The target was a DUF4286 domain-containing protein from unclassified Ignavibacteriales.

Target sequence: MIYYKVNISLNKNIENKWLDWMNKIHVPEVLNTGYFLGHKILKNIQPENDQDKVEYTIMYECESINKYLEYSVKAAPELQKKHTELFKGTFTANREILEAI

Starting nanobody, numbered sequentially along the chain rather than by an antibody scheme: QVQLVESGGGSVQAGGSLRLSCAASGYTKSIDLMGWFRQAPGKEREGVAALLVGIGKAYYADSVKGRFTVSLDNAKNTVYLQMNSLKPEDTALYYCAALRFNKRPLPADEQVSYWGQGTQVTVSA

Computed backbone of the complex, before any changes:
């Protein structure tokens, strides 16, 4: 099992708008690509790093590294561009790939 | 702009060997993940092999384990797929893909990815 981890730091003032869009639009679109088996959205509650920011982790389950790579090449560019266009200037993001041992 | 170019395809008898190459041109200083895919006529595309470049860890589909080996030539920015003990069911169009990870948090939600045009492999019985 591969876990695709997206770490996002947001300005607090856009948190509710971002969560609404994530739950109603973005995550469903990511899952509808067929490359992932499920997801979780996790809010970082400890440690608290910056009182003007909130941090989130989105975890997507993927059956293989090849499925993840195919997603990243074929589907991810358009989906990630939409996120950037809507929230530019209000967030930073980075990604990690984890393997279940 | 980066382009991936596959080469080394061709026709071979069953039991033979071929080595595919995936060369990256342009600005490719740190590709992090490379993968090989194949698509046979009338079938869905499937993953064949992948390489995490930084740690050198390779992954293989069960159907090719022990027969195929992925490797990297860092000096040439080229990934190879050595295909041994080829079978007629290995006949397909073979593609490579590459991904570069952003190593720091960035104000944009985009990764850099590339996809090749493909090279044909035909294995005769």
């Amino acid at each position: 099992m591969i876990y695709y981890k997206v770490n996002i730091s947001l300005n607090k003032n856009i948190e509710n708008k971002w969560l609404d869009w994530m739950n109603k639009i973005h995550v469903p679109e990511v899952l509808n690509t067929g490359y992932f088996l499920g997801h979780k959205i996790l809010k970082n509650i400890q440690p608290e790093n910056d009182q003007d920011k909130v941090e989130y982790t989105i975890m997507y389950e993927c059956e293989s590294i090849n499925k993840y790579l195919e997603y990243s090449v074929k589907a991810a560019p358009e989906l990630q561009k939409k996120h950037t266009e809507l929230f530019k200037g209000t967030f930073t993001a980075n990604r990690e790939i984890l393997e279940a041992i | 702009q980066v382009q991936l170019v596959e080469s080394g395809g061709g026709s071979v008898q069953a039991g033979g060997s071929l080595r595919l190459s995936c060369a990256a041109s342009g600005y490719t200083k740190s590709i992090d993940l490379m993968g090989w895919f194949r698509q046979a006529p009338g079938k869905e595309r499937e993953g064949v092999a992948a390489l995490l470049v930084g740690i050198g860890k390779a992954y293989y589909a069960d159907s090719v384990k022990g027969r195929f080996t992925v490797s990297l030539d860092n000096a040439k920015n080229t990934v190879y797929l050595q295909m041994n003990s080829l079978k007629p069911e290995d006949t397909a169009l073979y593609y490579c893909a590459a991904l570069r990870f952003n190593k720091r948090p960035l104000p944009a939600d985009e990764q850099v990815s590339y996809w090749g045009q493909g090279t044909q492999v035909t294995v005769s019985a």

All structures and binding effects here were computed, and would need experiments to confirm them.

The first step put isoleucine in place of the binder's Ala98, a CDR3 residue that only grazed Leu69 and Val73 on a target helix. With this change, the binder was expected to bind far less tightly. The model could not place the variant reliably, so there were no new contacts to read. The position may have had no room for a branched side chain.

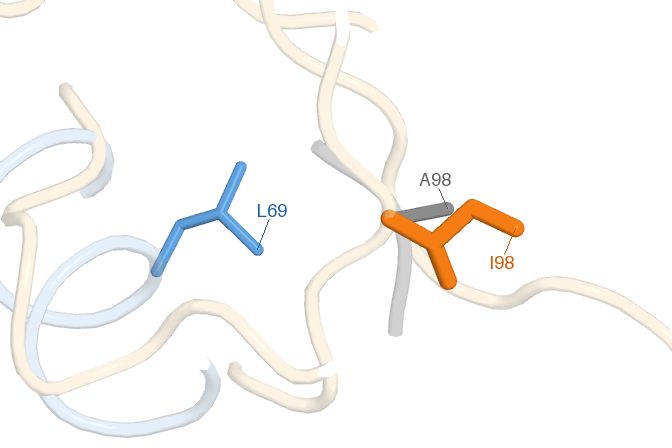
Isoleucine in place of Ala98 near target Leu69, overlaid on the parent's pose, with the old side chain gray, the new one orange and the target blue. These views use one predicted model apiece and draw its polar contacts as dashes; only those that persist from model to model count as bonds in the text.

Next came asparagine in place of Lys57 in CDR2, which formed a salt bridge with Glu99 on a target strand. The change likely disfavored complex formation. No dependable pose emerged. Asparagine is shorter and uncharged, so loss of the ion pair was a plausible cause.

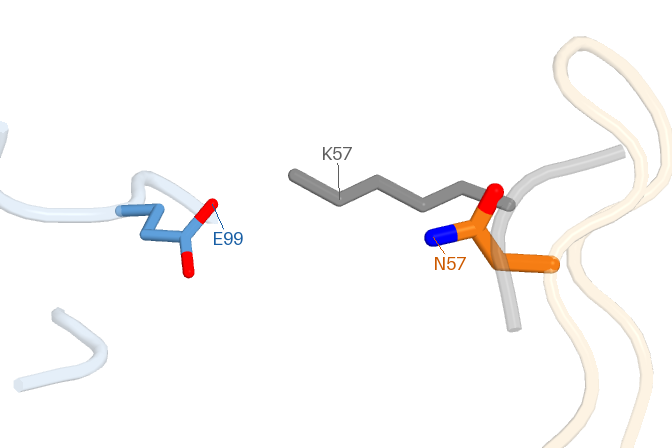
Asparagine in place of Lys57, with target Glu99.

Isoleucine was then tried in place of Gln111. This CDR3 glutamine hydrogen-bonded to target Tyr68, made a backbone hydrogen bond with Gln80 and lay against Arg95. The predicted effect on binding was a probable impairment. Isoleucine kept only the Arg95 contact, and the binder's Leu99 came away from Tyr68. New framework contacts with target Glu70, Val73 and Lys74 did not compensate, suggesting that the site needed glutamine's hydrogen-bonding amide.

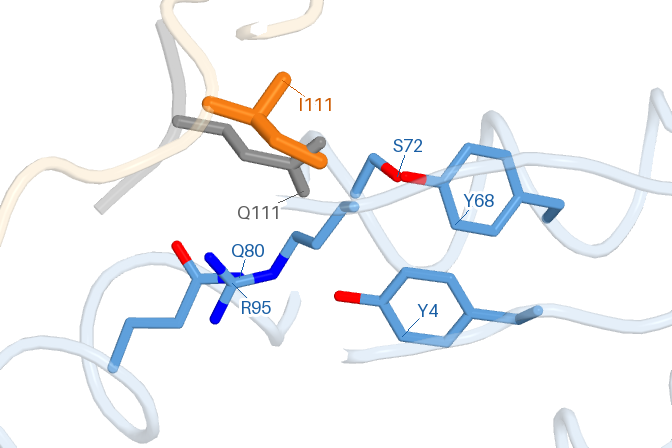
Isoleucine in place of Gln111, with target Tyr68, Gln80 and Arg95.

The following step placed serine at Tyr59 in CDR2, where the ring rested on target Ile65 and Glu99 and the side chain hydrogen-bonded to Glu99. Introducing serine was predicted to raise binding, and this variant became the parent. Ser59 gave up Glu99 but touched Ile65 and Asn66 and hydrogen-bonded to the Asn66 backbone. The binder's Ala50 also reached Ile65, while Phe37 met target Val73 and Arg45 made a backbone hydrogen bond with target Lys74. The smaller side chain probably let this face of the nanobody settle closer to the helix.

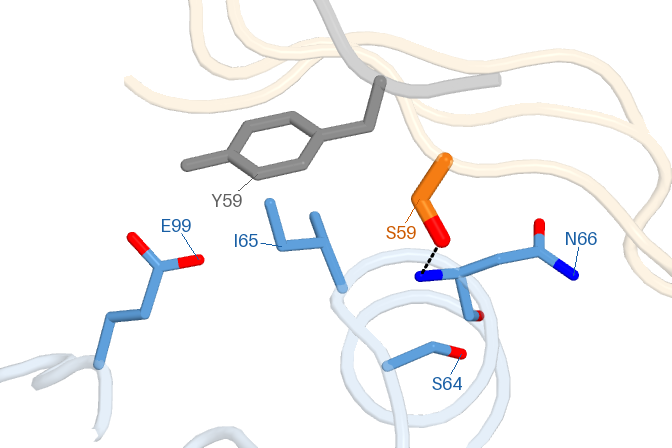
Serine in place of Tyr59, with target Ile65, Asn66 and Glu99.

On the Ser59 parent, leucine went in place of Pro105, a CDR3 residue lying against Asn94 on a target strand. The change was evaluated computationally for its effect on binding, and the call was unfavorable. Leucine covered more of the strand, from Thr92 to Asn94, but the binder's Asn102 lost a hydrogen bond to target Arg95. Proline's ring restricts the backbone and may have held the loop in a shape that mattered more than the added contact.

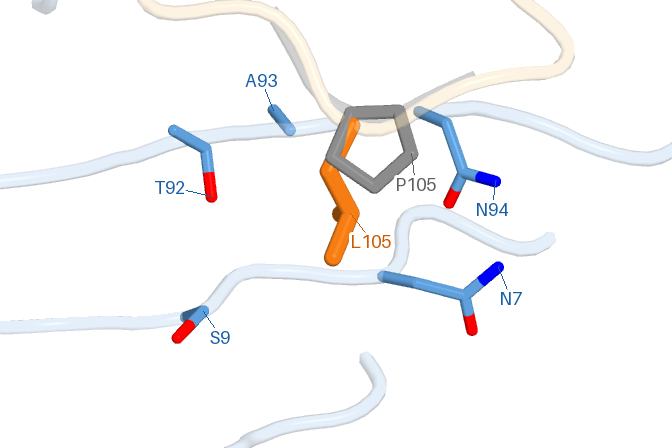
Leucine in place of Pro105, with target Thr92, Ala93 and Asn94.

Leucine was next put in place of Asp109 in CDR3. The aspartate sat against target Gln80, His83 and Phe91, with a hydrogen bond to His83, a backbone hydrogen bond with Thr84 and a salt bridge to Arg95. On this prediction, leucine would make binding about the same, so the parent stayed. Leu109 lay against the same neighbors and Arg95, with backbone hydrogen bonds to Thr84 and Arg95. The salt bridge appeared dispensable, perhaps because its benefit was offset by the cost of stripping water from the charges.

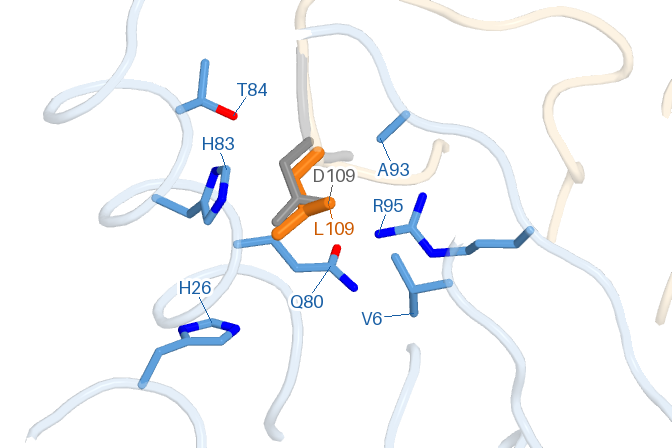
Leucine in place of Asp109, with target Gln80, His83, Thr84 and Arg95.

Valine in place of Pro107 altered a CDR3 residue that merely brushed target Phe91 and Thr92. With valine there, the binder was expected to bind less tightly. Its own contacts were just as faint, but binder Asn102 and Lys103 lost hydrogen bonds to target Ala93, Asn94 and Arg95. A new salt bridge from framework Glu44 to target Lys74 did not make up the difference. This proline, too, probably helped to shape the loop along the strand.

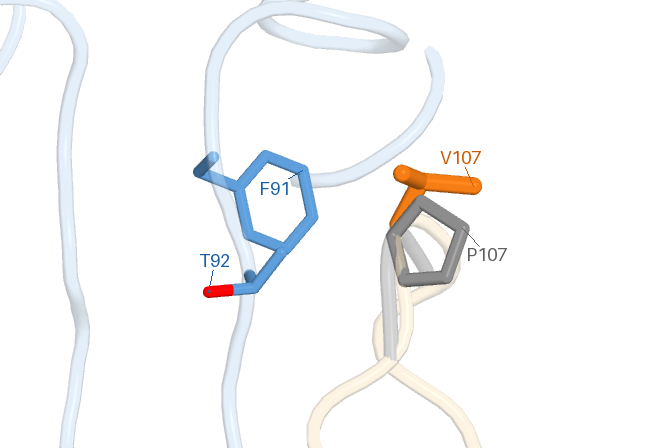
Valine in place of Pro107, with target Phe91 and Thr92.

The next step put methionine in place of the binder's Leu99, in CDR3, which nestled against Tyr68, Leu69 and Ser72 on the target helix. Methionine likely disfavored complex formation. It kept Tyr68 and Ser72 but missed Leu69, and the binder also lost the contacts of Leu33 with Ile65 and Asp109 with His83. Branched leucine seemed to fit this patch better than a longer, more flexible chain.

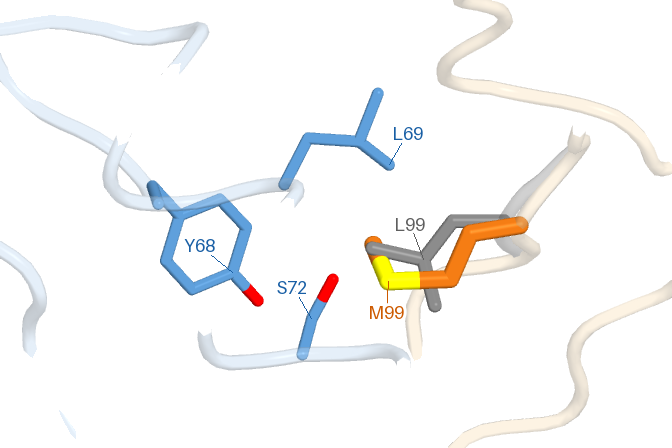
Methionine in place of Leu99, with target Tyr68, Leu69 and Ser72.

Position 111 was revisited with lysine in place of the glutamine that linked target Tyr68, Gln80 and Arg95. The computed verdict on binding was a probable, and large, impairment. Lysine found no lasting partner, binder Asp109 slipped from Gln80 and His83, and Asn102 lost a hydrogen bond to Arg95. Like isoleucine, lysine lacked the amide, and its positive charge near target Arg95 may have made matters worse.

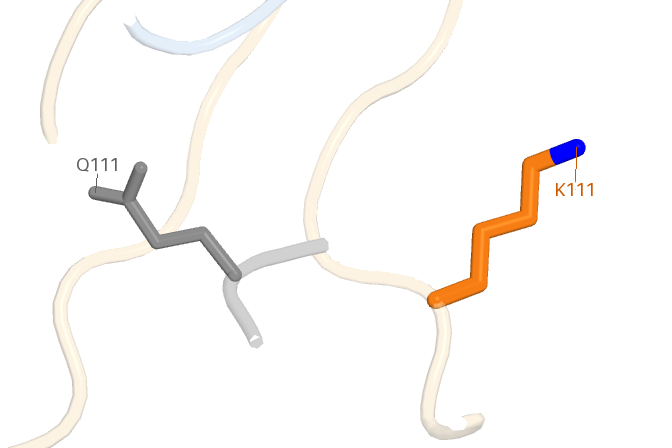
Lysine in place of Gln111, with the parent overlaid on the variant's pose and no target residue near enough to draw.

Aspartate then went in place of Glu110, a CDR3 residue in only glancing contact with target Gln80. Introducing aspartate was predicted to lower binding. The shorter side chain kept the charge and just skimmed Gln80 and Arg95. The contacts did not explain the decline.

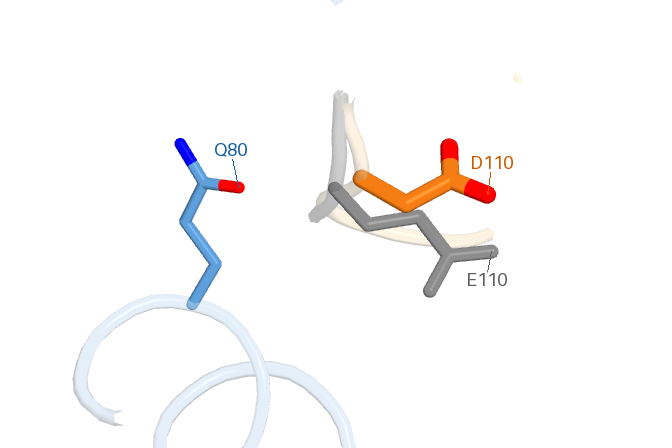
Aspartate in place of Glu110, with target Gln80.

Leucine was tried in place of Phe101, whose CDR3 ring lay against Tyr68 on the target helix and Ile97 on a strand. Evaluated in the model for its effect on binding, the change was called favorable, and it joined Ser59 in the parent. Leu101 kept both partners, while binder Leu33 lost touch with target Ile65. The contacts offered no clear reason for the gain, though a smaller hydrophobic side chain may have fitted more easily between helix and strand.

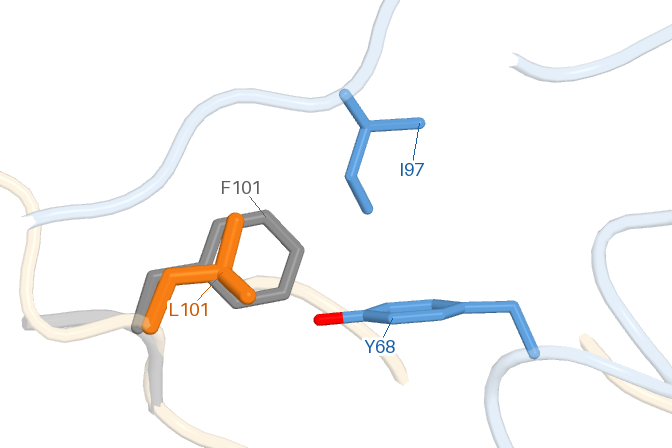
Leucine in place of Phe101, with target Tyr68 and Ile97.

On this new parent, glutamine replaced Lys103 in CDR3, which made a backbone hydrogen bond with target Asn94. On this prediction, glutamine would leave binding essentially no different, and it was not kept. Gln103 held no persistent contact, while neighboring Asn102 traded its hydrogen bonds with target Ala93 and Arg95 for a different bond to the Arg95 backbone and close contact with Asn94 and Arg95. The lysine's charge seemed to matter little.

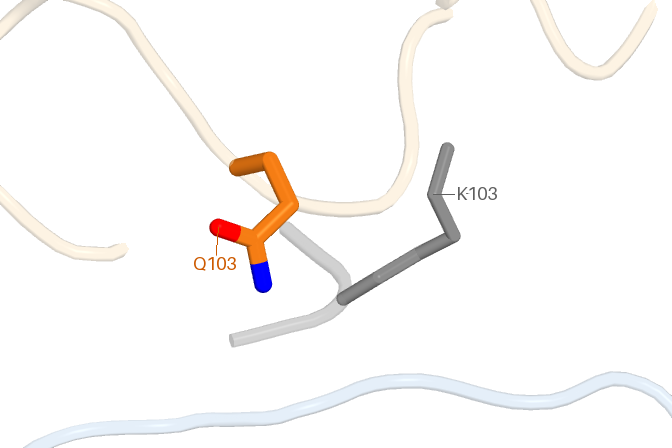
Glutamine in place of Lys103, with the parent overlaid on the variant's pose and no target residue near enough to draw.

Glycine in place of Leu33 removed a CDR1 side chain that leaned on target Tyr68 and Leu69. With glycine, the binder was expected to bind much less tightly. The variant's position on the target could not be predicted with confidence. Removing leucine probably left a gap over the hydrophobic helix face, and glycine may also have loosened the binder's backbone.

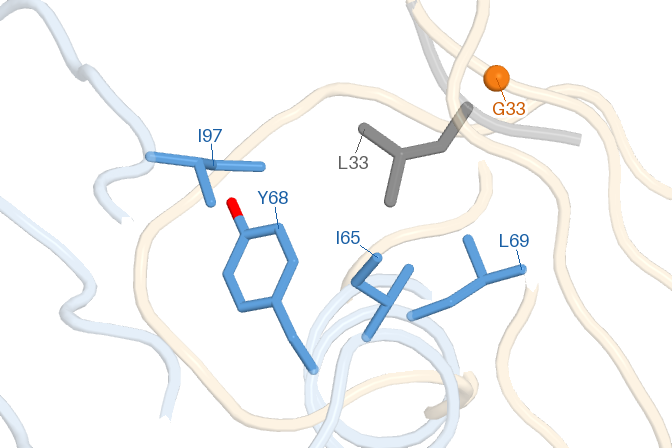
Glycine in place of Leu33, overlaid on the parent's pose, with target Ile65, Tyr68, Leu69 and Ile97.

Glycine was also tried in place of Asp109, which still contacted target Gln80, His83, Thr84 and Phe91 and paired with Arg95. The change likely left complex formation unaffected, and the parent was retained. Gly109 kept only a backbone hydrogen bond with Arg95. Binder Ala108 picked up a backbone hydrogen bond with Thr84, and Gln111 gained contacts with Ser72 and Gln80, though Glu110 left target Lys81. Since leucine and glycine were both tolerated, the backbone here probably counted for more than the side chain.

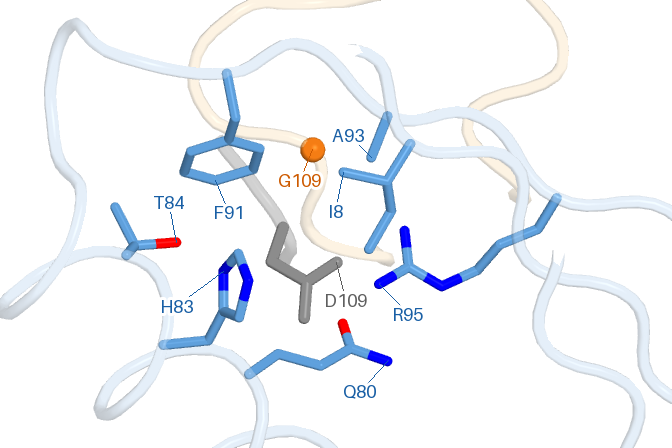
Glycine in place of Asp109, with target Gln80, His83, Thr84, Phe91 and Arg95.

Methionine then went in place of Leu52 in CDR2, which rested against target Ile65. For predicted binding this was a probable wash, and leucine stayed. Met52 reached Ile97 as well as Ile65, and binder Asn102 met Arg95 more closely, but Leu101 lost Ile97. One hydrophobic contact seemed to have been exchanged for another.

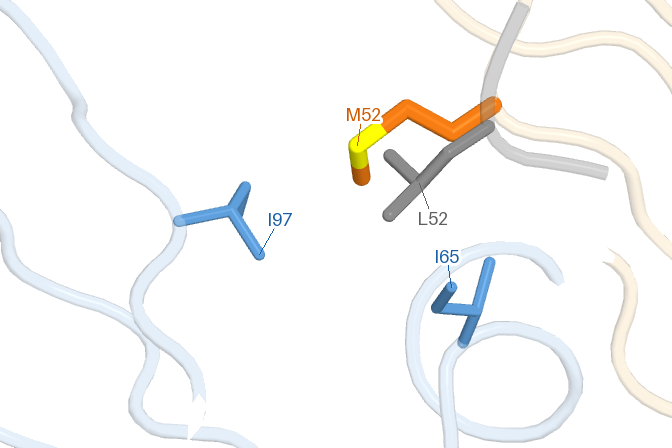
Methionine in place of Leu52, with target Ile65 and Ile97.

Threonine was put in place of Arg104, a CDR3 residue at the fringe of target Ala93 and Asn94. Introducing threonine was predicted to leave binding intact, and it was not carried forward. Thr104 made no consistent contact, and binder Asp109 lost its hydrogen bond to His83. The arginine apparently contributed little.

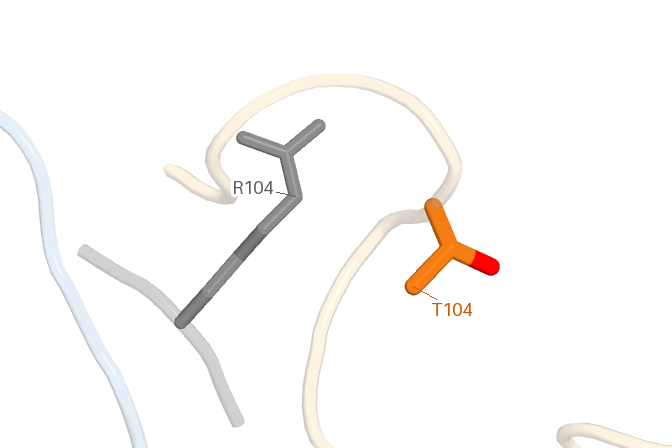
Threonine in place of Arg104, with the parent overlaid on the variant's pose and no target residue near enough to draw.

The best design carried serine in place of Tyr59 and leucine in place of Phe101. It had a confidently modelled interface and was predicted to bind far better than the starting nanobody.

Final sequence: QVQLVESGGGSVQAGGSLRLSCAASGYTKSIDLMGWFRQAPGKEREGVAALLVGIGKASYADSVKGRFTVSLDNAKNTVYLQMNSLKPEDTALYYCAALRLNKRPLPADEQVSYWGQGTQVTVSA

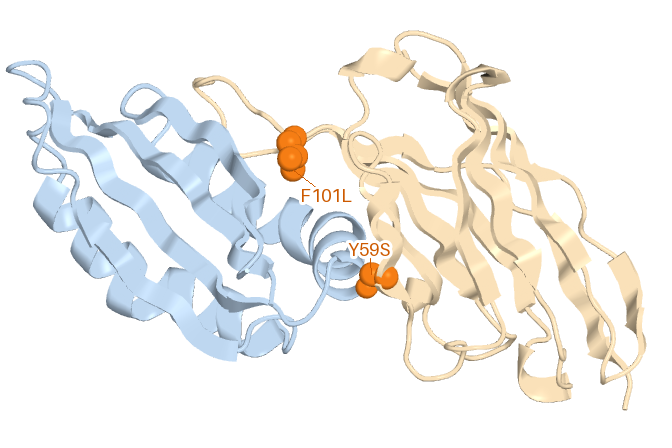
The final complex, with the target pale blue, the binder pale orange and the changed side chains, Ser59 and Leu101, as orange spheres.

The predictions favored well-fitted hydrophobic side chains over the target's Ile65, Tyr68, Leu69 and Ile97: leucine at binder positions 33, 99 and 101, and leucine or methionine at 52. Framework Phe37 and Trp115 extended this cover along the helix, although neither was varied. Small residues were preferred beside that helix, with serine at 59 and alanine at 98.

Among polar residues, the predictions favored Lys57 opposite target Glu99 and the neutral amide of Gln111 among Tyr68, Gln80 and Arg95. They also favored prolines at 105 and 107, probably to hold CDR3 where it hydrogen-bonded to the strand from Ala93 to Arg95, and glutamate over aspartate at 110. Binder positions 103, 104 and 109 tolerated the replacements tried, despite the many contacts of Asp109. The changes to avoid most, by these estimates, were bulk at 98, positive charge at 111 and loss of the side chain at 33.